# Mutating a nanobody against a PilZ domain-containing protein

The surface covered by this nanobody belonged to a PilZ domain-containing protein from Myxococcia. It took in several strands, neighbouring loops and part of a helix, with many charged side chains among a few nonpolar ones. Every structure and binding effect described here was computed, not measured.

Target sequence: MAYHLRKRRKAPRAPLNRPVQLQAGKHKLVCRGIEVGSGGMSLWSEKTFKPDTMVTVSFTLPASATTITAMARVAWCRQPASGRSLGRLGLQFVALSREERQGIRSFVNRLAKNYRDLHILLSMNKWKMDKLQQLARRANLDSYRDVQDLKKRVAKAMDGFRV

Starting nanobody: QVQLVESGGGLVQAGGSLRLSCGASGTSISTWEMGWYRQASGKQRELVASIDSRGSTNYADSVKGRFTISRDNAKNTVYLQMNSLKPEDTAVYYCKAIYYGDDDAVAYWGQGTQVTVSS

The two are predicted to dock like this:
Amino acid sequence: MAYHLRKRRKAPRAPLNRPVQLQAGKHKLVCRGIEVGSGGMSLWSEKTFKPDTMVTVSFTLPASATTITAMARVAWCRQPASGRSLGRLGLQFVALSREERQGIRSFVNRLAKNYRDLHILLSMNKWKMDKLQQLARRANLDSYRDVQDLKKRVAKAMDGFRV
Amino acid sequence: QVQLVESGGGLVQAGGSLRLSCGASGTSISTWEMGWYRQASGKQRELVASIDSRGSTNYADSVKGRFTISRDNAKNTVYLQMNSLKPEDTAVYYCKAIYYGDDDAVAYWGQGTQVTVSS
């Protein structure tokens, strides 16, 4: 049996692109989710935090009304590239209920399937626009600019689904 | 080069209504997240309402059911309809625009418009 190099990530992650409420001590802010998996998430953030800072995050998954509330540790923080740019946070979940963890896994698995279907369609030399739009909607990508933008987003997200 | 200009602020009696507008120039906002924030004297700026490029909205608990954010991409404009105004809604209201790109996310702010709600 041949194995590729072991990846650092313990679980696959899916694009989130939804608001995430973040609380660190008395500081409250709304961030934008980048990716989420059962082990953690990454965010666009206007504030930076030192690694190992404890935070609480609250968010919903697409097509779900249930709020997930998780305690997390800041795994890494990246400074904004410029004064108008937002920074990035990587969070590791430290407290997450069994039901919430399974909900995230189910979301990631379903979205990975939708991305694979879309990736296959985009690899063909021709496609019907209605089918492309249908698959893009299922992958939560219905606001893409053009087909090249869509191809780039799908390719980038496929790396996140790997373990 | 991106500029945001708020308008529609003013003095209004408690229970009244105002509609704020935020006109954007220098970019199309159709793929941007837009939001309204407010800052009362002596307090930190807080989110009031936001609307993403798909039309999904988020509201502060203190304004739910009273305020409505909307966007008109053809006019490159975002609105905040404020009903049942209370004295605690008195603040400078700021428009914010955020673009979430592949490698970077950038934000722009307007200059603000004063809303004063009298008893």

Residues are numbered sequentially along each chain, not by an antibody scheme. All mutations were in the binder, and each step was made from and compared with the reference, meaning the best design up to that point.

Step 1. The mutation p.Ala107Arg altered a CDR3 residue whose only contact was a backbone-to-backbone hydrogen bond with target Arg84. Following it, the binder was predicted to bind more tightly, and it became the reference. Arg107 kept that bond, packed against target Glu46 and Leu86, and formed a salt bridge with Glu46. The longer side chain probably reached surface that alanine had left unused.

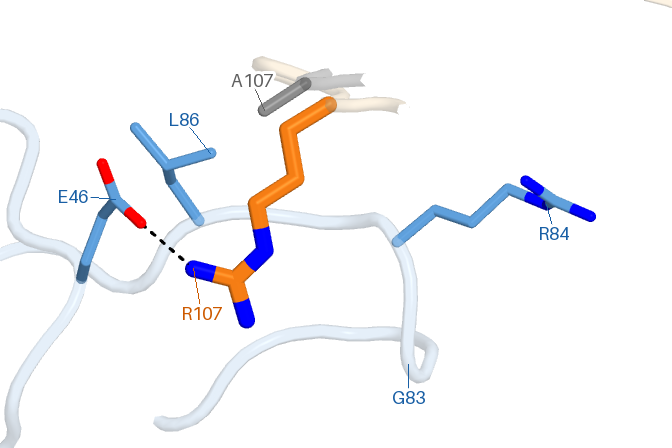
The site of p.Ala107Arg with target Glu46, Arg84 and Leu86, showing the old side chain in gray, the new one in orange and target residues in blue. The close-ups each come from a single predicted structure, whose polar contacts are dashed; the description keeps to bonds found in a majority of the models.

Step 2. In p.Ala105Tyr, a large ring replaced a CDR3 methyl group. Ala105 had rested against target Trp44 and Leu86, its backbone hydrogen-bonded to that of Leu86. Upon mutation, the complex was predicted to form far less readily, so Ala105 stayed. No reliable binding geometry emerged. With the two backbones so close, there was probably no room for tyrosine.

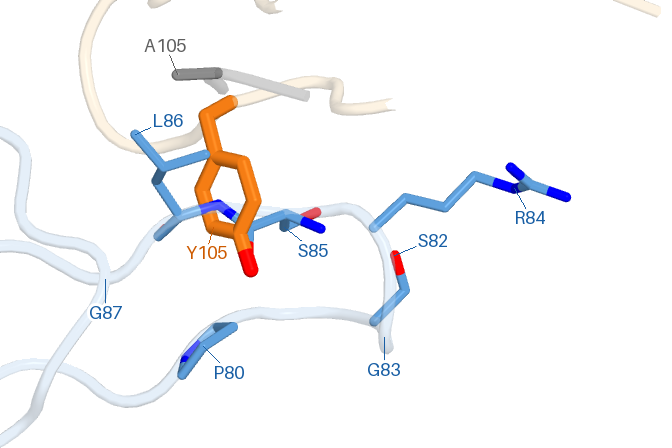
p.Ala105Tyr laid onto the reference's pose, near target Arg84, Ser85 and Leu86.

Step 3. The mutation p.Ala105Ser added just a hydroxyl to the same alanine beside target Trp44 and Leu86. This left the nanobody a weaker binder in the prediction, and it was dropped. Ser105 still touched Trp44 and made hydrogen bonds with target Ser85 and the Leu86 backbone, but both it and binder Ile98 lost their packing on Leu86. The site seemed to prefer a side chain that was nonpolar as well as small.

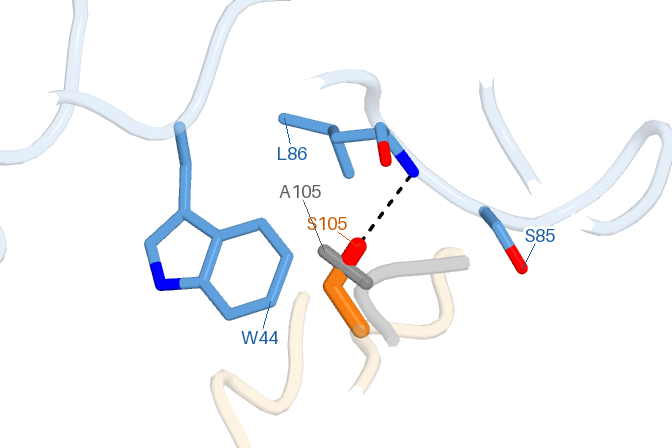
p.Ala105Ser with target Trp44, Ser85 and Leu86.

Step 4. With p.Tyr100Ser, CDR3 gave up a ring that lay against target Arg32 and Trp44. Following this change, predicted binding was far weaker, and the reference stood. The variant could not be placed on the target with confidence. A tyrosine ring offers a flat face to both arginine and tryptophan, which serine presumably could not replace.

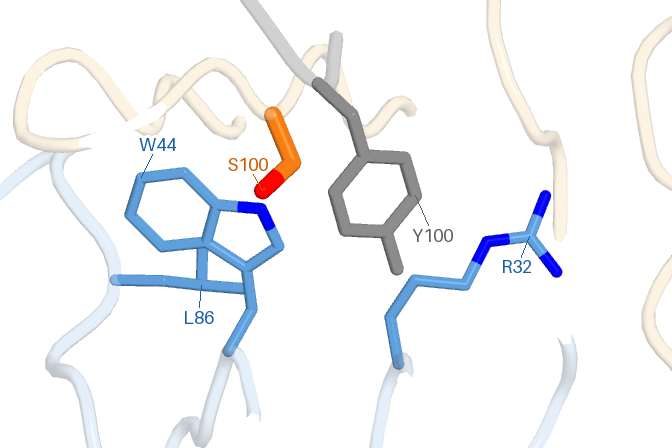
p.Tyr100Ser laid onto the reference's pose, with target Arg32, Trp44 and Leu86.

Step 5. The mutation p.Asp102Trp replaced a CDR3 residue that had a salt bridge to target Lys152 and a backbone hydrogen bond to target Lys156. Upon mutation, the modelled complex formed more readily, making this the reference. Trp102 packed on target Lys152 and Arg153. Binder Tyr99 gained hydrogen bonds to target Asp149 and Arg153, and binder Thr31 met target Ser143. Lysine and arginine have long hydrocarbon stems, and covering them may have been worth more than an exposed salt bridge.

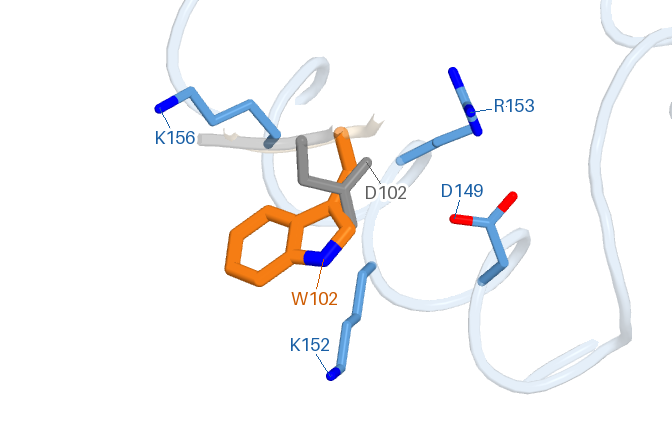
p.Asp102Trp with target Asp149, Lys152, Arg153 and Lys156.

Step 6. In p.Arg107His, histidine replaced the arginine that paired with target Glu46, packed on Leu86 and bonded to the Arg84 backbone. The change left a far weaker predicted binder and was discarded. No trustworthy pose was found. Being shorter, polar and mostly uncharged, histidine probably supplied neither the salt bridge nor good nonpolar packing.

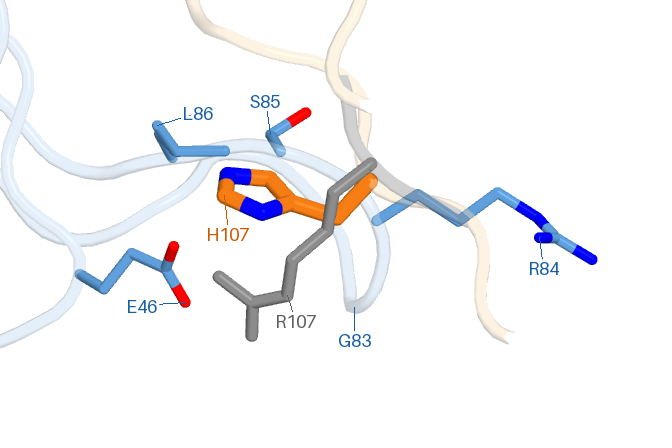
p.Arg107His laid onto the reference's pose, with target Glu46, Arg84 and Leu86.

Step 7. The combination p.Thr31Ile/p.Ala105Ser/p.Val106Thr changed CDR1 Thr31, which touched target Ser143, and two CDR3 residues: Ala105, against target Trp44 and Leu86, and Val106, against target Arg84. Following these mutations, the binder was expected to bind far less tightly, and none was kept. Its position on the target was uncertain. Ser105 had already been unfavourable alone, but the share of the other two could not be separated.

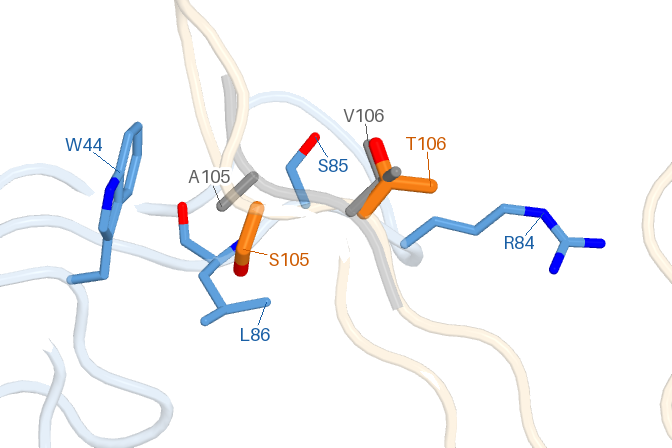
p.Ala105Ser/p.Val106Thr laid onto the reference's pose, with target Trp44, Arg84, Ser85 and Leu86.

Step 8. The mutation p.Tyr99Asn shortened a CDR3 residue that hydrogen-bonded to target Asp149 and Arg153. Upon this change, the complex was predicted to form less readily, so tyrosine was retained. Asn99 made no lasting contact with the target. Asparagine can form hydrogen bonds too, but it probably could not reach the helix.

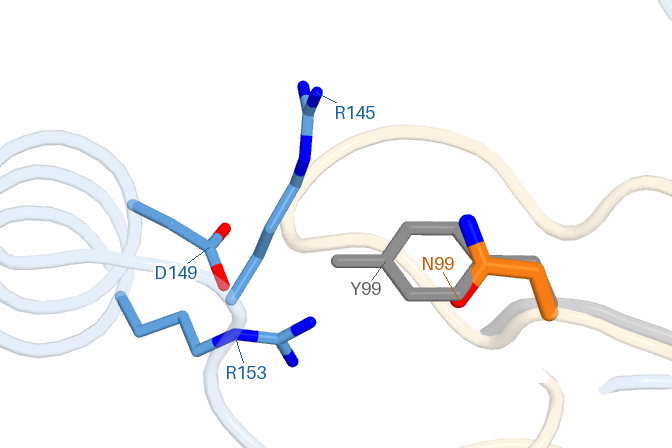
p.Tyr99Asn with target Arg145, Asp149 and Arg153.

Step 9. With p.Ile98Gly, CDR3 lost a branched side chain that packed on target Leu86. This left the nanobody a far weaker binder by prediction, and the reference was unchanged. No dependable pose resulted. Besides removing a nonpolar contact, glycine may have loosened the loop that presented the neighbouring tyrosines.

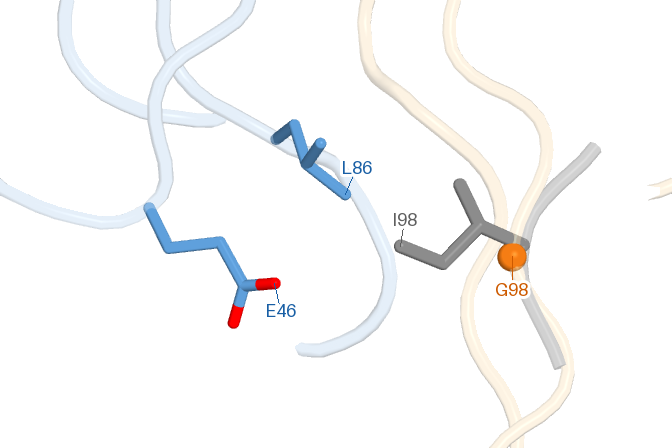
p.Ile98Gly laid onto the reference's pose, with target Glu46 and Leu86.

Step 10. The mutation p.Arg107Phe put a nonpolar ring in place of the arginine that lay on target Leu86 and formed a salt bridge with target Glu46. Following it, predicted binding was tighter, and the variant became the reference. Phe107 kept the backbone bond to target Arg84 and packed along Arg84, Ser85 and Leu86. Target Glu46 found a new hydrogen-bond partner in framework Tyr37 of the binder, while binder Ile98 lost touch with Leu86. The salt bridge was thus dispensable, apparently because a hydrophobic ring covered this loop well, as the more polar histidine may not have.

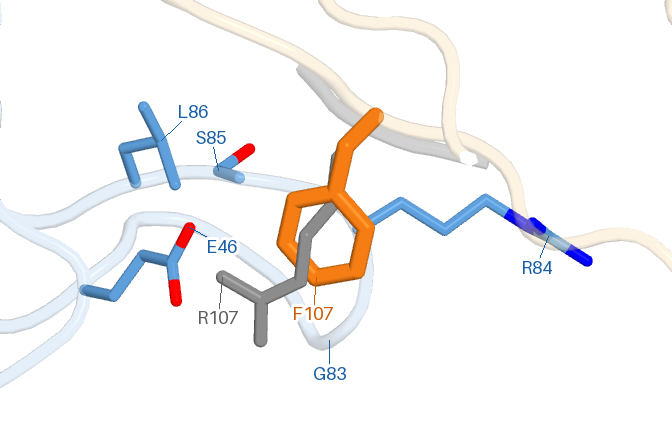
p.Arg107Phe with target Glu46, Arg84, Ser85 and Leu86.

Step 11. The mutation p.Tyr100Pro replaced a residue that now packed on target Arg32, Trp44 and Leu86 and made a backbone hydrogen bond to target Arg153. Upon mutation, the computed complex formed far less readily, and proline was rejected. The model gave no clear placement. Proline lacks an aromatic face and restricts the backbone, and either could have mattered.

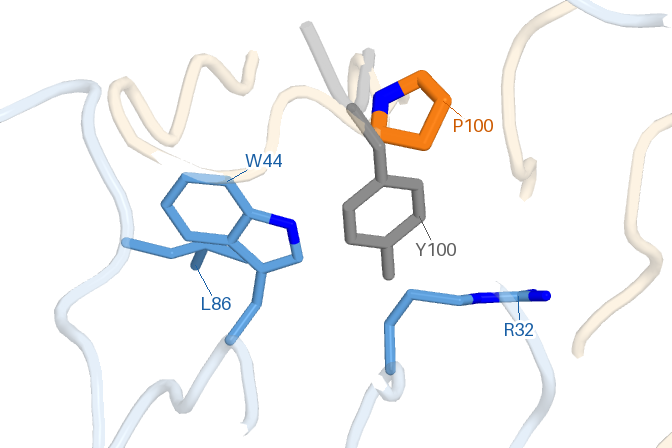
p.Tyr100Pro laid onto the reference's pose, with target Arg32, Trp44 and Leu86.

Step 12. In p.Tyr100Trp, a larger aromatic went into the same place against target Arg32, Trp44 and Leu86. It left a far weaker predicted binder, so Tyr100 remained. Trp100 kept all of tyrosine's contacts, which therefore did not explain the result. Elsewhere, despite some gains, the binder lost links from Tyr37 to target Glu46, Asp52 to target Arg32, and Arg54 to the target's Asn17 backbone. The extra bulk may have shifted the surrounding interface.

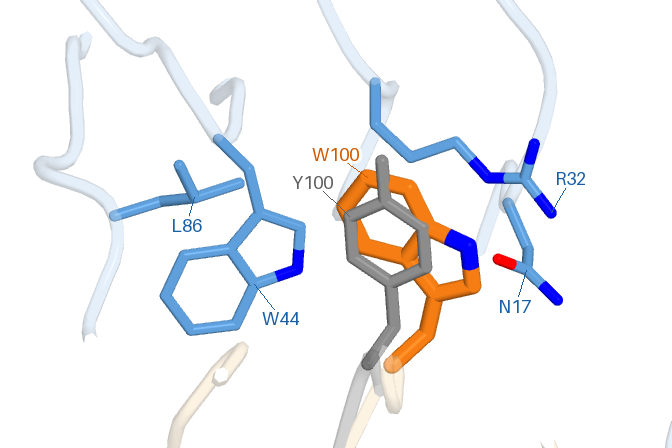
p.Tyr100Trp with target Asn17, Arg32, Trp44 and Leu86.

Step 13. The mutation p.Tyr100Asp placed a negative charge where the ring had met target Arg32, Trp44 and Leu86. Following it, the binder was predicted to bind far less tightly and was set aside. No convincing pose was obtained. Although arginine was close by, this site seemed to need tyrosine's size and shape more than an opposite charge.

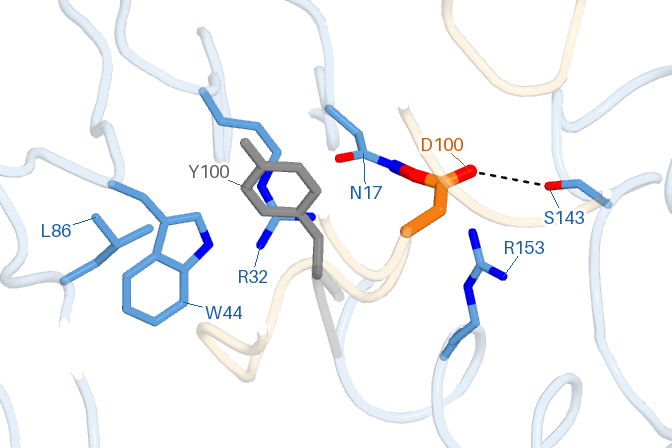
p.Tyr100Asp with target Arg32, Trp44, Leu86 and Arg153.

Step 14. The set p.Tyr99Asp/p.Trp102Asp/p.Phe107Arg exchanged three CDR3 aromatics for charged residues. Tyr99 had contacted target Arg145 and Arg153, Trp102 target Lys152 and Arg153, and Phe107 target Arg84 through Leu86. Upon these changes, the complex was expected to form less readily, and the reference held. Asp99, Asp102 and Arg107 made salt bridges with target Arg145, Arg153 and Glu46 respectively, but Asp102 also sat near the like-charged target Asp149. Two of the mutations reversed earlier gains, so the effect of Asp99 itself was unclear.

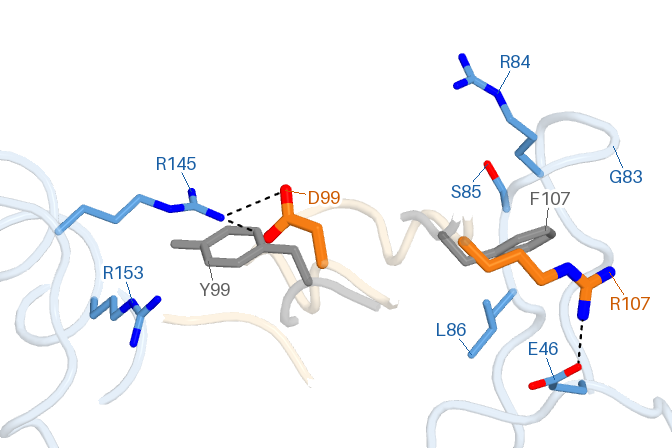
p.Tyr99Asp/p.Phe107Arg with target Glu46, Arg84, Leu86, Arg145 and Arg153.

Step 15. The set p.Ser56Ile/p.Asn58Phe/p.Trp102Thr involved CDR2 Ser56, which had no stable target contact, CDR2 Asn58, which grazed target Val30, and CDR3 Trp102, which lay on target Lys152 and Arg153. Together they left a stronger predicted binder, which became the reference. Ile56 only brushed target Arg18, whereas Phe58 packed on target Pro19, Gln21 and Val30, and framework Leu47 also met Val30. Thr102 packed on target Lys152 and Lys156, with a backbone hydrogen bond to the latter. Covering the largely nonpolar strand patch was a plausible cause, but no mutation was tested alone.

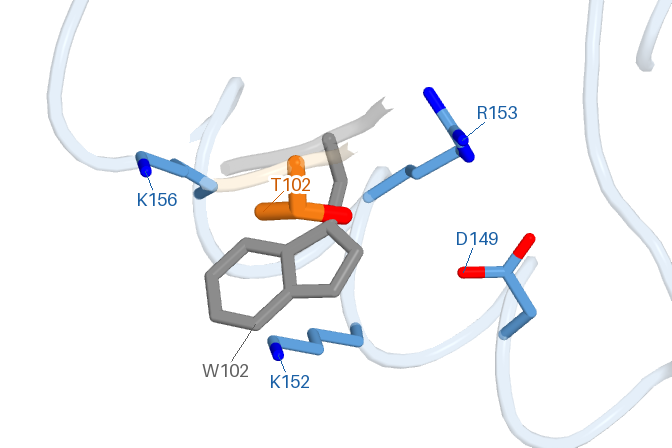
p.Trp102Thr with target Asp149, Lys152, Arg153 and Lys156.

Step 16. In p.Ser53Asp/p.Phe107Leu/p.Tyr108Ser, the old residues were CDR2 Ser53, hydrogen-bonded to target Asp142, Phe107, along target Arg84 through Leu86, and CDR3 Tyr108, against target Arg84. Following the mutations, modelled binding was far weaker, and all were dropped. Asp53 contacted target Ser143 and formed a salt bridge with target Arg32, but binder Asp52 lost its own. Leu107 no longer packed on target Ser85, and Ser108 had no steady partner. Thinner coverage of the target loop and rearranged CDR2 bonds could both have contributed.

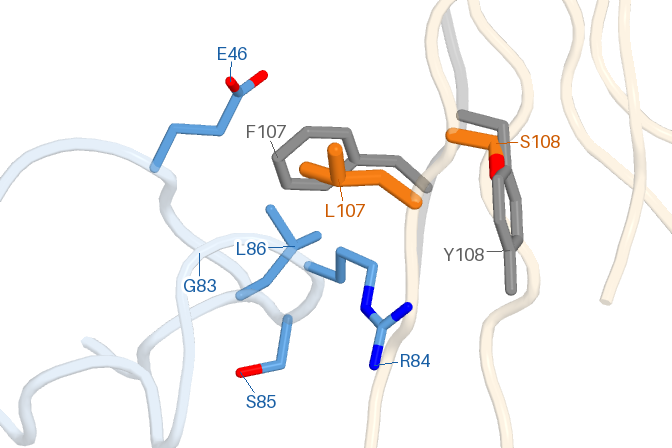
p.Phe107Leu/p.Tyr108Ser with target Arg84, Ser85 and Leu86.

Step 17. The set p.Arg54Tyr/p.Lys96Gln/p.Tyr108Gly changed CDR2 Arg54, which hydrogen-bonded to target Asn17 and Asn140 and packed on Asp142. It also changed CDR3 Lys96, paired with target Glu46, and Tyr108, against target Arg84. Upon mutation, the complex was predicted to form far less readily, so the reference stayed. Tyr54 held on to target Asn140 and Asp142 and reached Ser143, but lost Asn17. Gln96 and Gly108 made no persistent contacts, and binder Phe58 slipped off target Pro19 and Gln21. The losses probably added up, though none could be singled out.

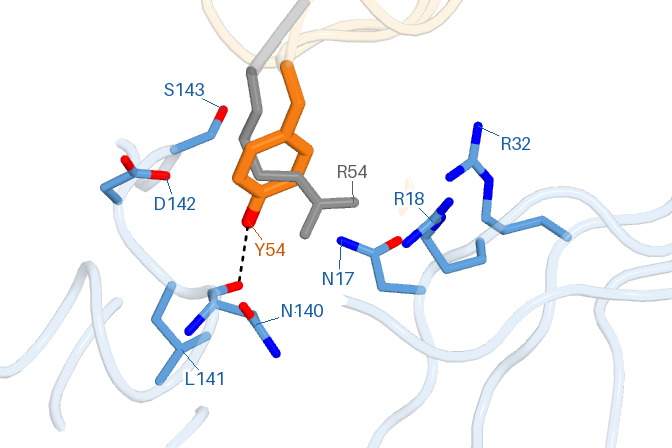
p.Arg54Tyr with target Asn17, Asn140, Asp142 and Ser143.

Step 18. The mutation p.Arg54Trp changed only the arginine that linked target Asn17 and Asn140, lay on Asp142 and sat near the like-charged Arg32. It left the nanobody a weaker predicted binder and was not kept. Trp54 packed on target Arg137, Asp142 and Ser143, with hydrogen bonds to Arg137 and the Leu141 backbone. The bonds to Asn17 and Asn140 disappeared, as did the salt bridge from binder Asp103 to target Lys156. Arginine's ability to donate several hydrogen bonds seemed to outweigh the nearby repulsion.

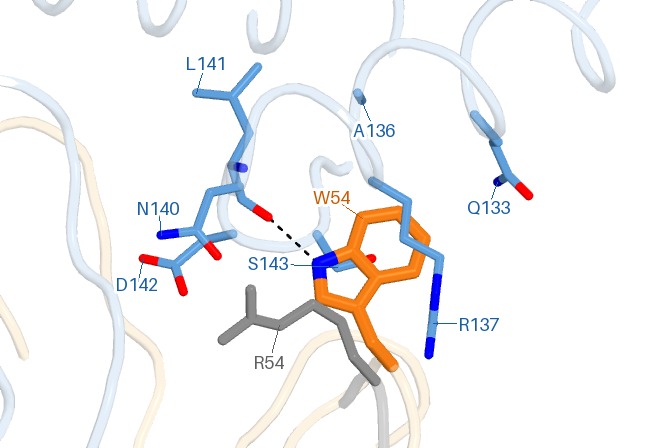
p.Arg54Trp with target Arg137, Asn140, Leu141, Asp142 and Ser143.

The best design overall came from step 15 and carried p.Ser56Ile/p.Asn58Phe/p.Asp102Thr/p.Ala107Phe relative to the start. It was predicted to bind far better than the starting nanobody, through a confidently modelled interface.

Final nanobody: QVQLVESGGGLVQAGGSLRLSCGASGTSISTWEMGWYRQASGKQRELVASIDSRGITFYADSVKGRFTISRDNAKNTVYLQMNSLKPEDTAVYYCKAIYYGTDDAVFYWGQGTQVTVSS

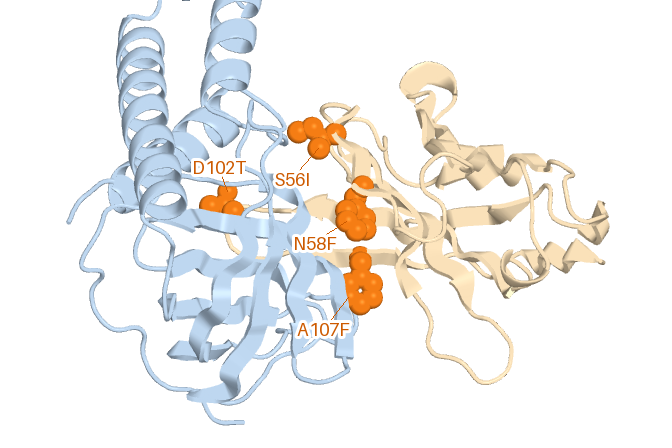
The whole final complex, with the target in pale blue, the binder in pale orange and side chains that differ from the start as orange spheres.

The predictions favoured a binder whose CDR3 fitted closely over target Arg32, Trp44 and the loop from Arg84 to Leu86. That meant tyrosine at binder position 100, a small nonpolar alanine at 105 and a hydrophobic ring at 107, with the last two bonded backbone to backbone with the target. Ile98 was better kept than reduced to glycine. At the helix, the predictions favoured the reach of Tyr99 and an uncharged residue at 102, while binder Asp103 paired with target Lys152 and Lys156.

Around this core, they favoured arginine at binder position 54, bridging target Asn17 and Asn140. The best design also had Phe58 over target Pro19 and Val30, Tyr108 on target Arg84, Lys96 paired with target Glu46, and Glu33 and Asp52 paired with target Arg32, although none of these was tested alone.

The predictions argued against replacing Tyr100 even with another aromatic, adding bulk or polarity at 105, and using histidine at 107. They also argued against trading well-packed rings for salt bridges simply because this surface was so highly charged.